The starting design is an antibody Fv that has no well-defined position on its target, a protein from Oscillospiraceae annotated as Pathogenicity locus (the sequence may cover just one domain). All structures and outcomes here are computed, by predicting each complex and assessing its interface, and none is measured.

Target: MPALTKAQRAMMSKNKDDLKLTALPGIGPRIGKYLNDVGFYRVGDLKGENAEDLYARNNVIRGFEDDPCFLYVFRMAIYFAEHDVQDPELLQWWRWRRPDEGPQGEKHTEE

Starting design: VH: QVQLVQSGAEVKKPGASVKVSCKASGYNSEDYDPHWVRQAPGQGLEWMGYIDEHDGEMKYNEKFKGKATMTSDTSASTAYMELSSLRSDDTAVYYCARSYFLENTFEYWGQGTTVTVSS VL: DIVMTQSPSTLSASVGDRVTITCKASQSIDDFVAWYQQKPGKAPKLLISDADDLYSGVPSRFSGSGSGTEFTLTISSLQPDDFATYFCQQEEGFYTTFGQGTKLEIK

Folding the sequences together gives this model.
Amino acid sequence: MPALTKAQRAMMSKNKDDLKLTALPGIGPRIGKYLNDVGFYRVGDLKGENAEDLYARNNVIRGFEDDPCFLYVFRMAIYFAEHDVQDPELLQWWRWRRPDEGPQGEKHTEE
Amino acid sequence: QVQLVQSGAEVKKPGASVKVSCKASGYNSEDYDPHWVRQAPGQGLEWMGYIDEHDGEMKYNEKFKGKATMTSDTSASTAYMELSSLRSDDTAVYYCARSYFLENTFEYWGQGTTVTVSS
Amino acid sequence: DIVMTQSPSTLSASVGDRVTITCKASQSIDDFVAWYQQKPGKAPKLLISDADDLYSGVPSRFSGSGSGTEFTLTISSLQPDDFATYFCQQEEGFYTTFGQGTKLEIK
């Protein structure tokens, strides 16, 4: 039997608010540091936040527009924080891309 | 135990193409992305790019744009990298490596695939 | 592109020596540096991430330090198994670059 995934372990936590952000799927040390830089350290800190605002604040701190996948991970993380029980499919951060969003998008051509 | 097993060595002529495979086994994480790294004879490591297995998006080192095509078959846990229009300076060992999503720390490496391009 | 410059290119040392390898980044990269060991004919092996985080299973004689633009890998007491080539890597962003390598040879 394979070991539990990050998502499975996070969903089983008895005190989800106290989870480190890096306990969530899609949040490794780099994204965790980015969230720390904007003032978030534990899952419970994300309650009531807006993912687009977090992404925008991160881009300001970094000095450039970061990978849009950060926005998708932020949406998933806020969902996790704001719900007592999570749908496992909604812990797949890539599902948080809206249909009109894409990294190379339909609008980029050259460069 | 995590294993990345690559396809065997290839000898090709200039102008041909080659497709290298990398099969993953032994881990339980959906969040790892396959990267490709090359090492020319006697040279250092050079990152080529990666493919996000969840949405099929590819990021390339600009040096390899148009030279390398990266794909994956998630149902087979296998990543692929194809080199086109081979030249003698494409002779190298090609490694697959896996990092956690949006990280560039390569925890797992394949054994390498030697591609030799000679006339 | 962030250029990673290692020094020295080659280092000769004896078993039991303390050795230090330096890596310099062309711009500040905070602590986003990894170190790898590679033996001839083998794939690289991760030693350290985030400048100073020892990877699981790596002997404690390996340590890393640094932030900003200068980083070091230290082997406190060199063992026969440590003769290899070492690479630093910047981990910032979704693209990455490696240093040119430092070959550690038996004296």

Residues are numbered sequentially along each chain, and binder residues are marked VH or VL. Each design is made from and compared with the reference, the best design up to that point.

VL p.Phe32Tyr, in CDR-L1, is predicted to be harmless, leaving affinity about level. The mutation adds a hydroxyl to the aromatic ring, but neither version of the Fv docks reliably, so no partner can be assigned to it. The starting design remains the reference.

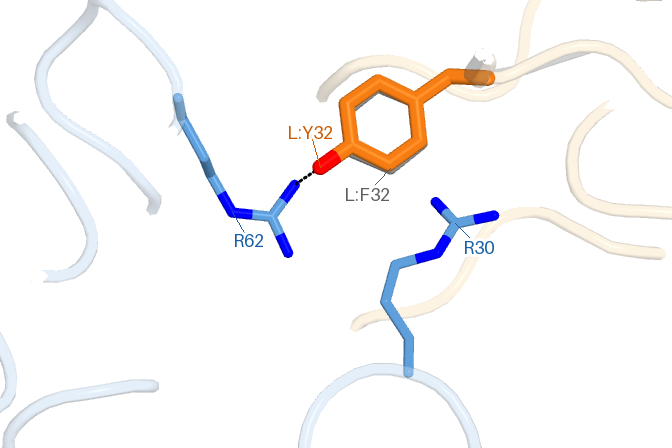
VL p.Phe32Tyr near target Arg30 and Arg62, with the old binder laid onto the new pose, the old side chain gray, the new one orange and target residues blue. In every panel, a dashed line is a polar contact in that particular model; the text follows the consensus of the predictions, so the two can differ.

With VH p.Glu30Lys, in CDR-H1, predicted affinity decreases. The side chain goes from negative to positive, but the placement is uncertain before and after, so contacts cannot explain the loss. The mutation is dropped.

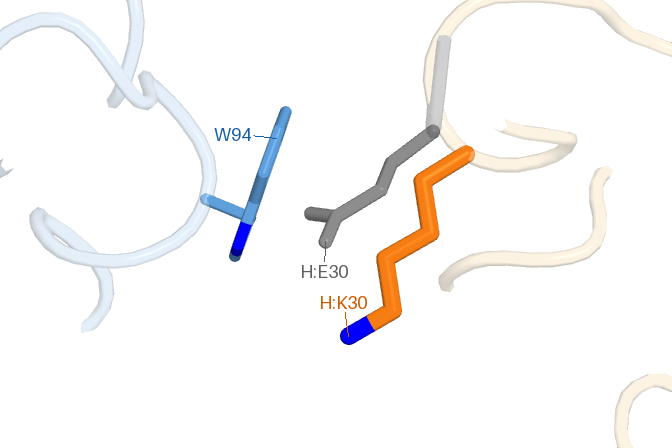
VH p.Glu30Lys near target Trp94, with the old binder laid onto the new pose.

VH p.Glu103Pro, in CDR-H3, is predicted to be harmful. Proline removes both the carboxylate and the backbone NH, and it restricts the loop's shape. Any of these could matter, though the complex is too poorly defined to tell. VH Glu103 stays.

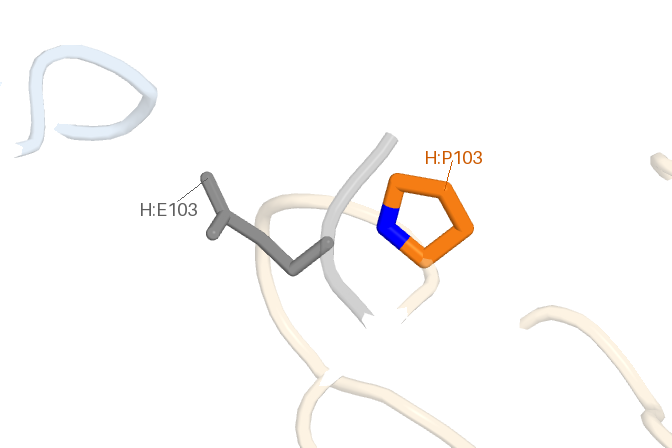
VH p.Glu103Pro, with the old binder laid onto the new pose and no target residue close enough to draw.

The design with VH p.Glu103Tyr is expected to be a weaker binder and is set aside. Again there is no dependable placement. Tyrosine and proline are very different, so their shared outcome hints that losing the glutamate is itself the cost.

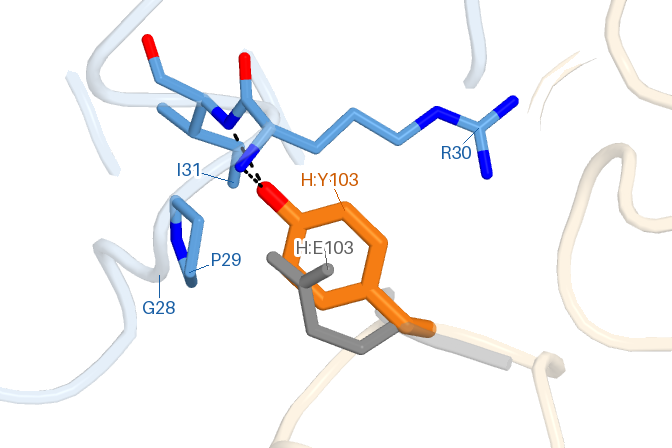
VH p.Glu103Tyr with target Gly28, Pro29, Arg30 and Ile31.

With VH p.Leu102Phe, also in CDR-H3, predicted affinity increases greatly. The Fv now takes a defined position, with VH Phe102 nestled among target Ile31, Cys69, Phe70, Val73 and Trp93 and its backbone hydrogen-bonded to target Arg30. These helical residues form a hydrophobic pocket with aromatic walls. Leucine is hydrophobic too, so the gain probably comes from a larger, flat ring that fills the space better and suits its aromatic neighbours. This design becomes the reference.

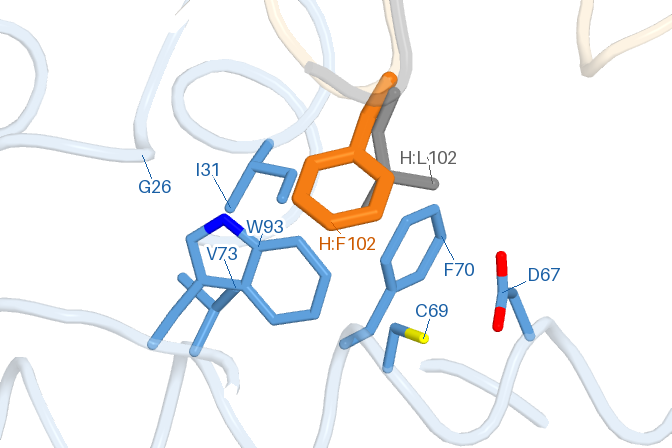
VH p.Leu102Phe with target Ile31, Cys69, Phe70, Val73 and Trp93.

VL p.Gly93Arg, in CDR-L3, is predicted to be helpful. Glycine offers a backbone hydrogen bond to target Arg30, whereas arginine lies against target Arg30, Asp67 and Phe70 and forms a salt bridge with Asp66. A long, positive side chain plausibly suits this acidic patch. That apparently outweighs the loss of the VH Lys59 salt bridge to target Asp67, and of packing by VH Glu103 on target Gly28 and VL Asp30 on target Lys33. The mutation joins the reference.

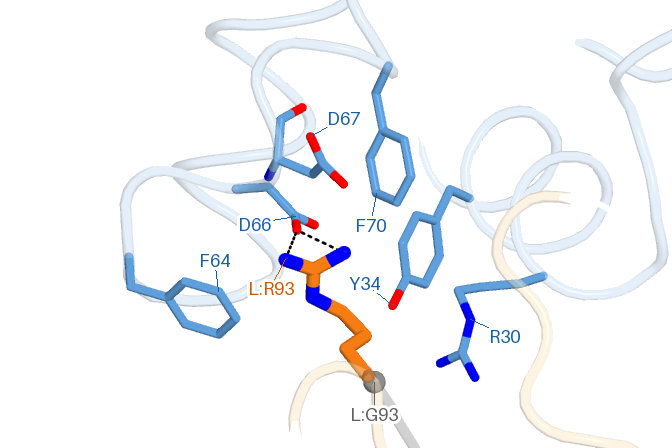
VL p.Gly93Arg with target Arg30, Asp66, Asp67 and Phe70.

The design with VH p.Phe101Met, in CDR-H3, is expected to be a much weaker binder. Phenylalanine rests against target Trp93 and Trp94, while methionine keeps Trp93, reaches Gly26 and loses Trp94. A flexible chain seems a poor substitute for a rigid ring against these broad indole surfaces. VH Phe101 is retained.

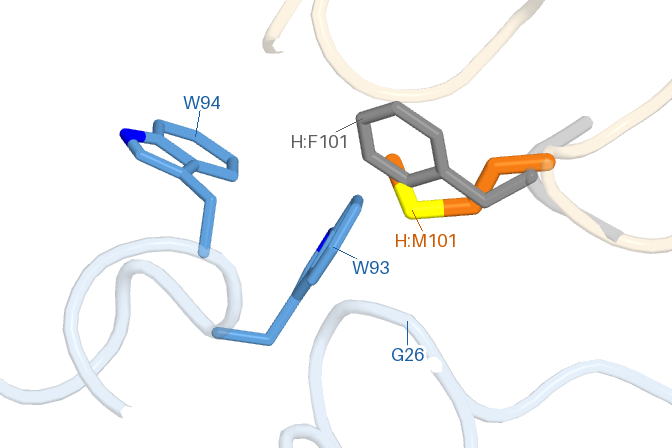
VH p.Phe101Met with target Gly26, Trp93 and Trp94.

VH p.Glu57Asn, in CDR-H2, leaves predicted affinity about the same. Glutamate only grazes target His108, and the shorter, neutral asparagine is just as loosely associated with target Pro103 and Glu106. VL Phe32 also comes away from target Arg30. Neither side chain at VH position 57 appears to contribute much, and the reference stands.

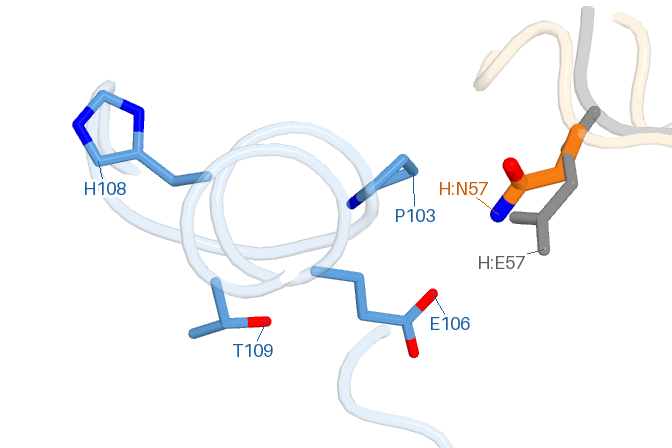
VH p.Glu57Asn with target Pro103, Glu106, His108 and Thr109.

With VH p.Tyr100Ser, in CDR-H3, predicted affinity decreases sharply. Tyrosine lies across target Lys6, Gly26 and Gly28, hydrogen-bonding to Lys6 and the backbone of Gly26. With serine, the Fv can no longer be placed reliably. Serine keeps a hydroxyl but probably cannot reach the same partners or cover the backbone that the glycines leave exposed. The mutation is dropped.

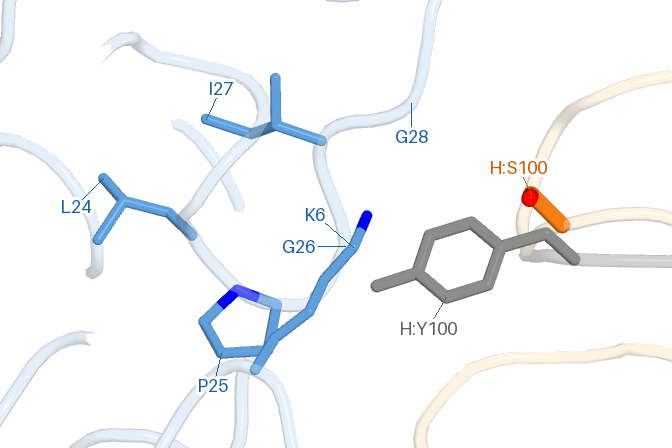
VH p.Tyr100Ser with target Lys6 and the stretch from Leu24 to Gly28.

VH p.Glu103Trp is predicted to be very harmful. In the reference, glutamate sits against target Pro29 and Arg30 and hydrogen-bonds to the Arg30 backbone; with tryptophan, the docking becomes uncertain. These target residues begin a helix, where free backbone NH groups welcome a carboxylate. Losing that fit could also account for the proline and tyrosine outcomes, although those arise in a design with no settled position. Glutamate stays.

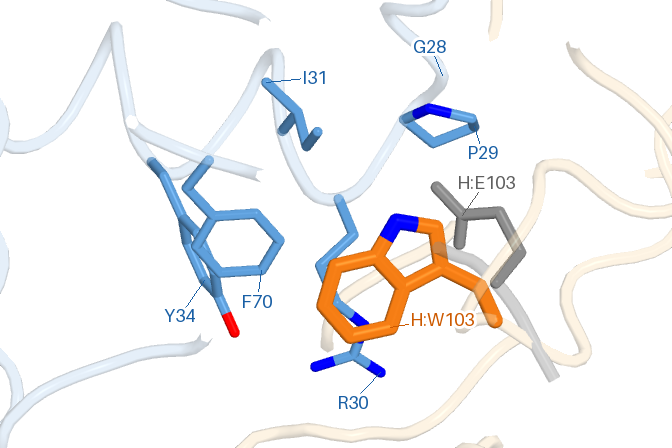
VH p.Glu103Trp with target Gly28, Pro29, Arg30, Ile31, Tyr34 and Phe70.

The design with VH p.Glu57Gly is expected to be a stronger binder. A glancing contact with target His108 gives way to equally light ones with Gly105 and Lys107, so the benefit is probably indirect. VH Tyr50 and VH Asp52 now pack against target Lys107, suggesting that glycine gives room or backbone freedom that glutamate and asparagine do not. The gain comes even though VH Asp52 nears the like-charged target Asp67, VL Phe32 and VL Arg93 leave target Arg30, and VL Arg93 loses its salt bridge to target Asp66. This is the new reference.

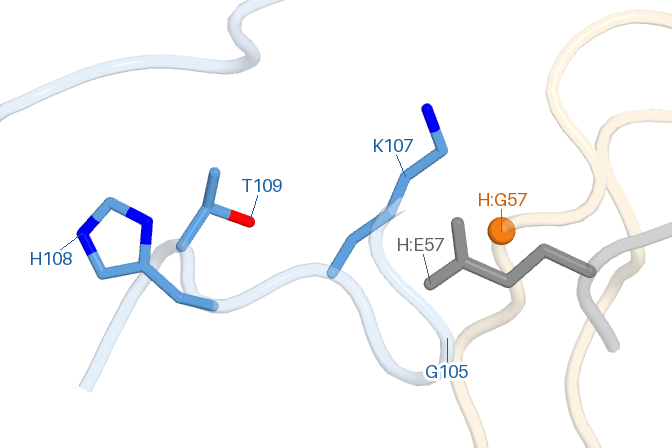
VH p.Glu57Gly with target Gly105, Lys107, His108 and Thr109.

VH p.Tyr100Gln is predicted to be strongly harmful. Glutamine preserves the hydrogen bond to target Lys6 but neither bonds to the Gly26 backbone nor covers Gly26 and Gly28. Nearby contacts shift as well: VH Phe101 and VH Phe102 meet target Gly26, while VH Tyr27 leaves target Ala3 and VH Tyr50 leaves target Lys107. Together with serine, this suggests that a polar group without the ring is not enough. Tyrosine is kept.

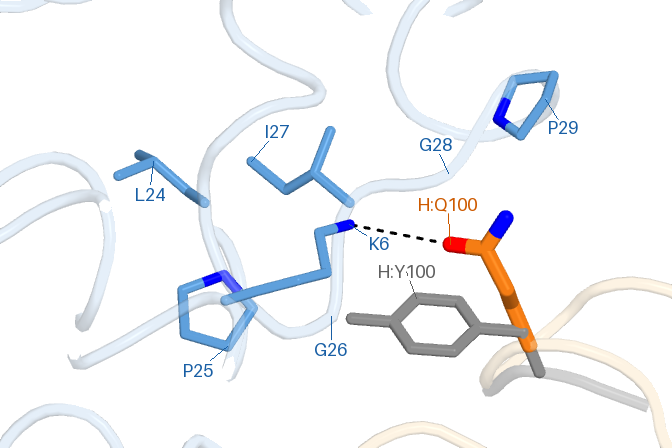
VH p.Tyr100Gln with target Lys6 and the stretch from Leu24 to Pro29.

With VL p.Phe94Leu, in CDR-L3, predicted affinity is essentially unchanged. Phenylalanine engages target Glu110 through a backbone hydrogen bond, whereas leucine leans on target Thr109. The backbone bond from VL Tyr95 to target Glu110 also disappears. The ring seems dispensable, but the mutation brings no gain and is not carried forward.

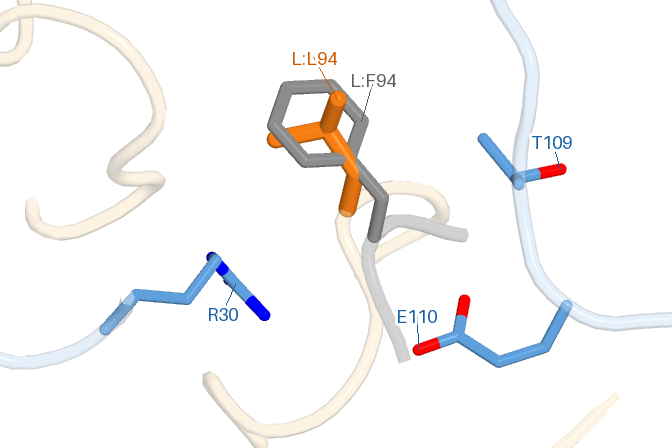
VL p.Phe94Leu with target Arg30, Thr109 and Glu110.

Next door, VL p.Tyr95Phe is predicted to be harmless. The hydroxyl is removed, and the backbone hydrogen bond to target Glu110 fades to a faint contact. That residue lies in the target's C-terminal tail, which may be too mobile for the bond to be worth much. The reference stands.

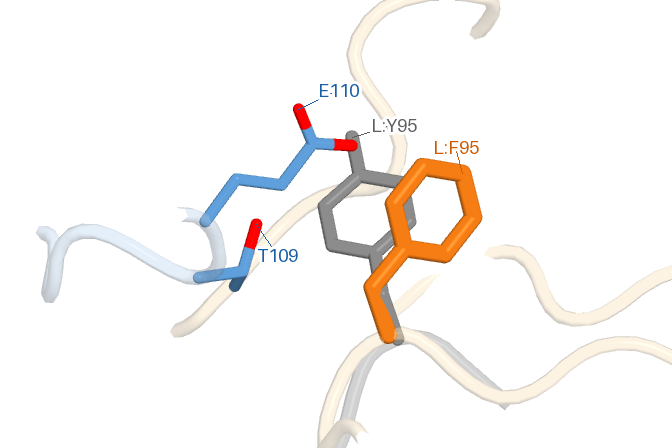
VL p.Tyr95Phe with target Thr109 and Glu110.

The design with VL p.Glu92Gln, also in CDR-L3, is expected to bind about as well as the reference. Both residues hydrogen-bond to target Arg30 through their own backbone, which likely explains why removing the charge matters little. VL Phe32 regains its contact with target Arg30 without evident benefit. The mutation is not kept.

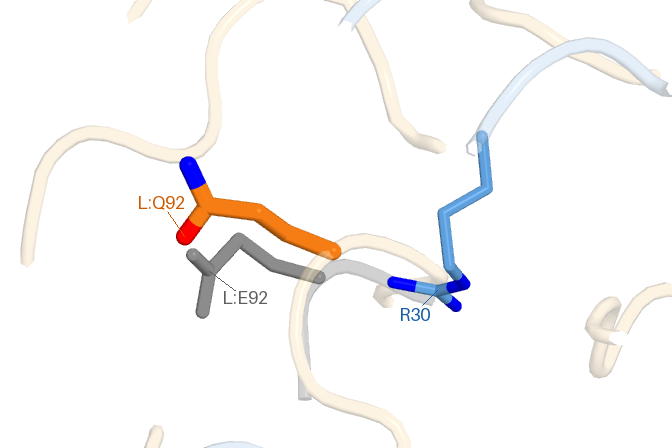
VL p.Glu92Gln with target Arg30.

VH p.Asp52Glu, in CDR-H2, makes little difference to predicted affinity. Aspartate touches target Trp93 and Lys107 and forms a salt bridge with the lysine, but lies close to the negative target Asp67. The longer glutamate keeps only the Trp93 contact, so a lost attraction and a relieved repulsion may cancel. Meanwhile VL Phe94 meets target Asp67, and it and VL Tyr95 lose their backbone bonds to target Glu110. The reference is unchanged.

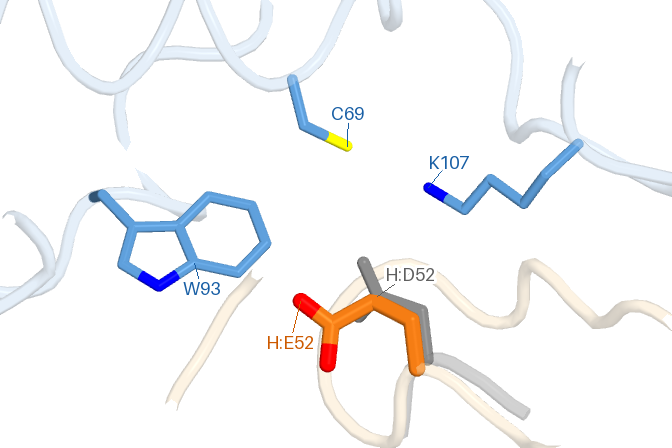
VH p.Asp52Glu with target Cys69, Trp93 and Lys107.

With VL p.Asp30Trp, in CDR-L1, predicted affinity decreases steeply. Aspartate forms a salt bridge with target Lys33, on the same helix as Arg30, while tryptophan finds no lasting partner. The CDR-L3 backbone bonds to target Glu110 go too, but other designs lose them at little cost. The likelier cause is the exchange of a charge pair for a bulky, unengaged ring. Aspartate stays.

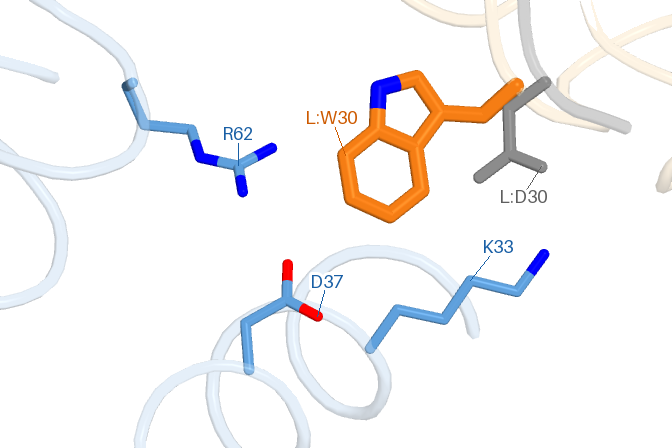
VL p.Asp30Trp with target Lys33, Asp37 and Arg62.

The design with VH p.Phe101Thr is expected to be a far weaker binder. The small, branched threonine touches target Trp93 but not Trp94. VH Asp31 gains contacts with target Thr5 and Lys6, while VH Tyr27 and VH Tyr50 stop packing on target Ala3 and Lys107, respectively. Methionine also loses target Trp94, which supports the idea that a ring spanning the tryptophans is what matters. The mutation is dropped.

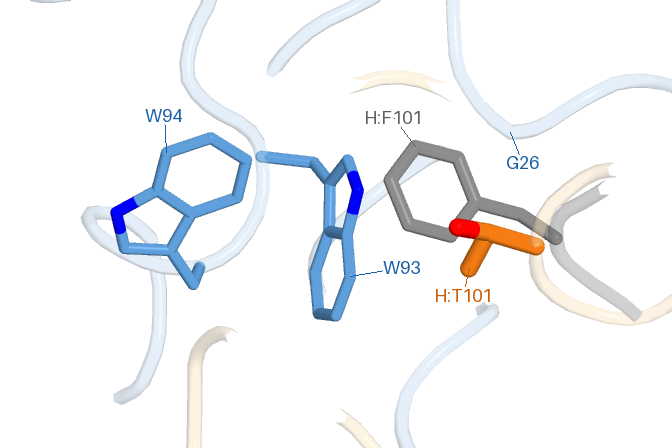
VH p.Phe101Thr with target Gly26, Trp93 and Trp94.

The best design overall carries VH p.Glu57Gly/p.Leu102Phe and VL p.Gly93Arg. It is expected to be a much stronger binder than the starting design, and its interface is predicted with confidence.

Final design: VH: QVQLVQSGAEVKKPGASVKVSCKASGYNSEDYDPHWVRQAPGQGLEWMGYIDEHDGGMKYNEKFKGKATMTSDTSASTAYMELSSLRSDDTAVYYCARSYFFENTFEYWGQGTTVTVSS VL: DIVMTQSPSTLSASVGDRVTITCKASQSIDDFVAWYQQKPGKAPKLLISDADDLYSGVPSRFSGSGSGTEFTLTISSLQPDDFATYFCQQEERFYTTFGQGTKLEIK

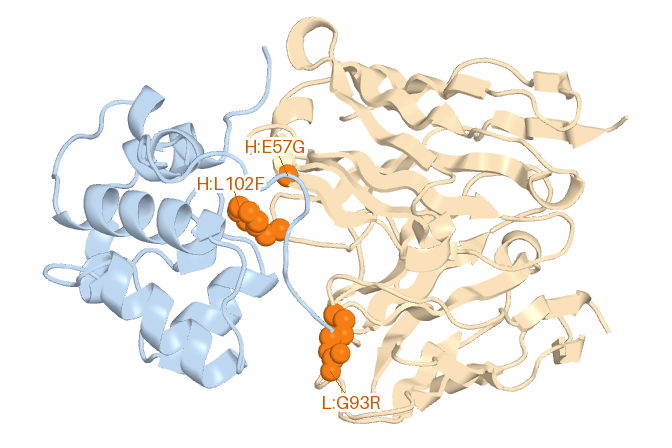
The whole final complex, with the target pale blue, the binder pale orange and the side chains that differ from the start as orange spheres.

Against this target, the predictions favor an interface carried by VH CDR-H3. VH Phe102 fills the hydrophobic pocket of target Ile31, Cys69, Phe70, Val73 and Trp93, and VH Phe101 spans target Trp93 and Trp94. VH Tyr100 supplies a ring to cover target Gly26 and Gly28 along with a hydroxyl for hydrogen bonding. Beside these aromatics, acidic side chains are favored at VH position 103, against the start of the target helix at Pro29 and Arg30, and at VL position 30, opposite target Lys33.

Around that core, the predictions favor glycine at VH position 57, where the target's tail passes CDR-H2. They also favor arginine over glycine at VL position 93, although that arginine ends up against target Glu110, so its earlier salt bridge is not a fixed feature. VH position 52 and VL positions 32, 92, 94 and 95 tolerate the conservative mutations tried, with VL position 32 tested only before the Fv has a defined placement. The changes to avoid, on these predictions, are non-aromatic side chains at VH positions 100 to 102, even hydrophobic ones, and bulky rings in place of the carboxylates of VH Glu103 and VL Asp30.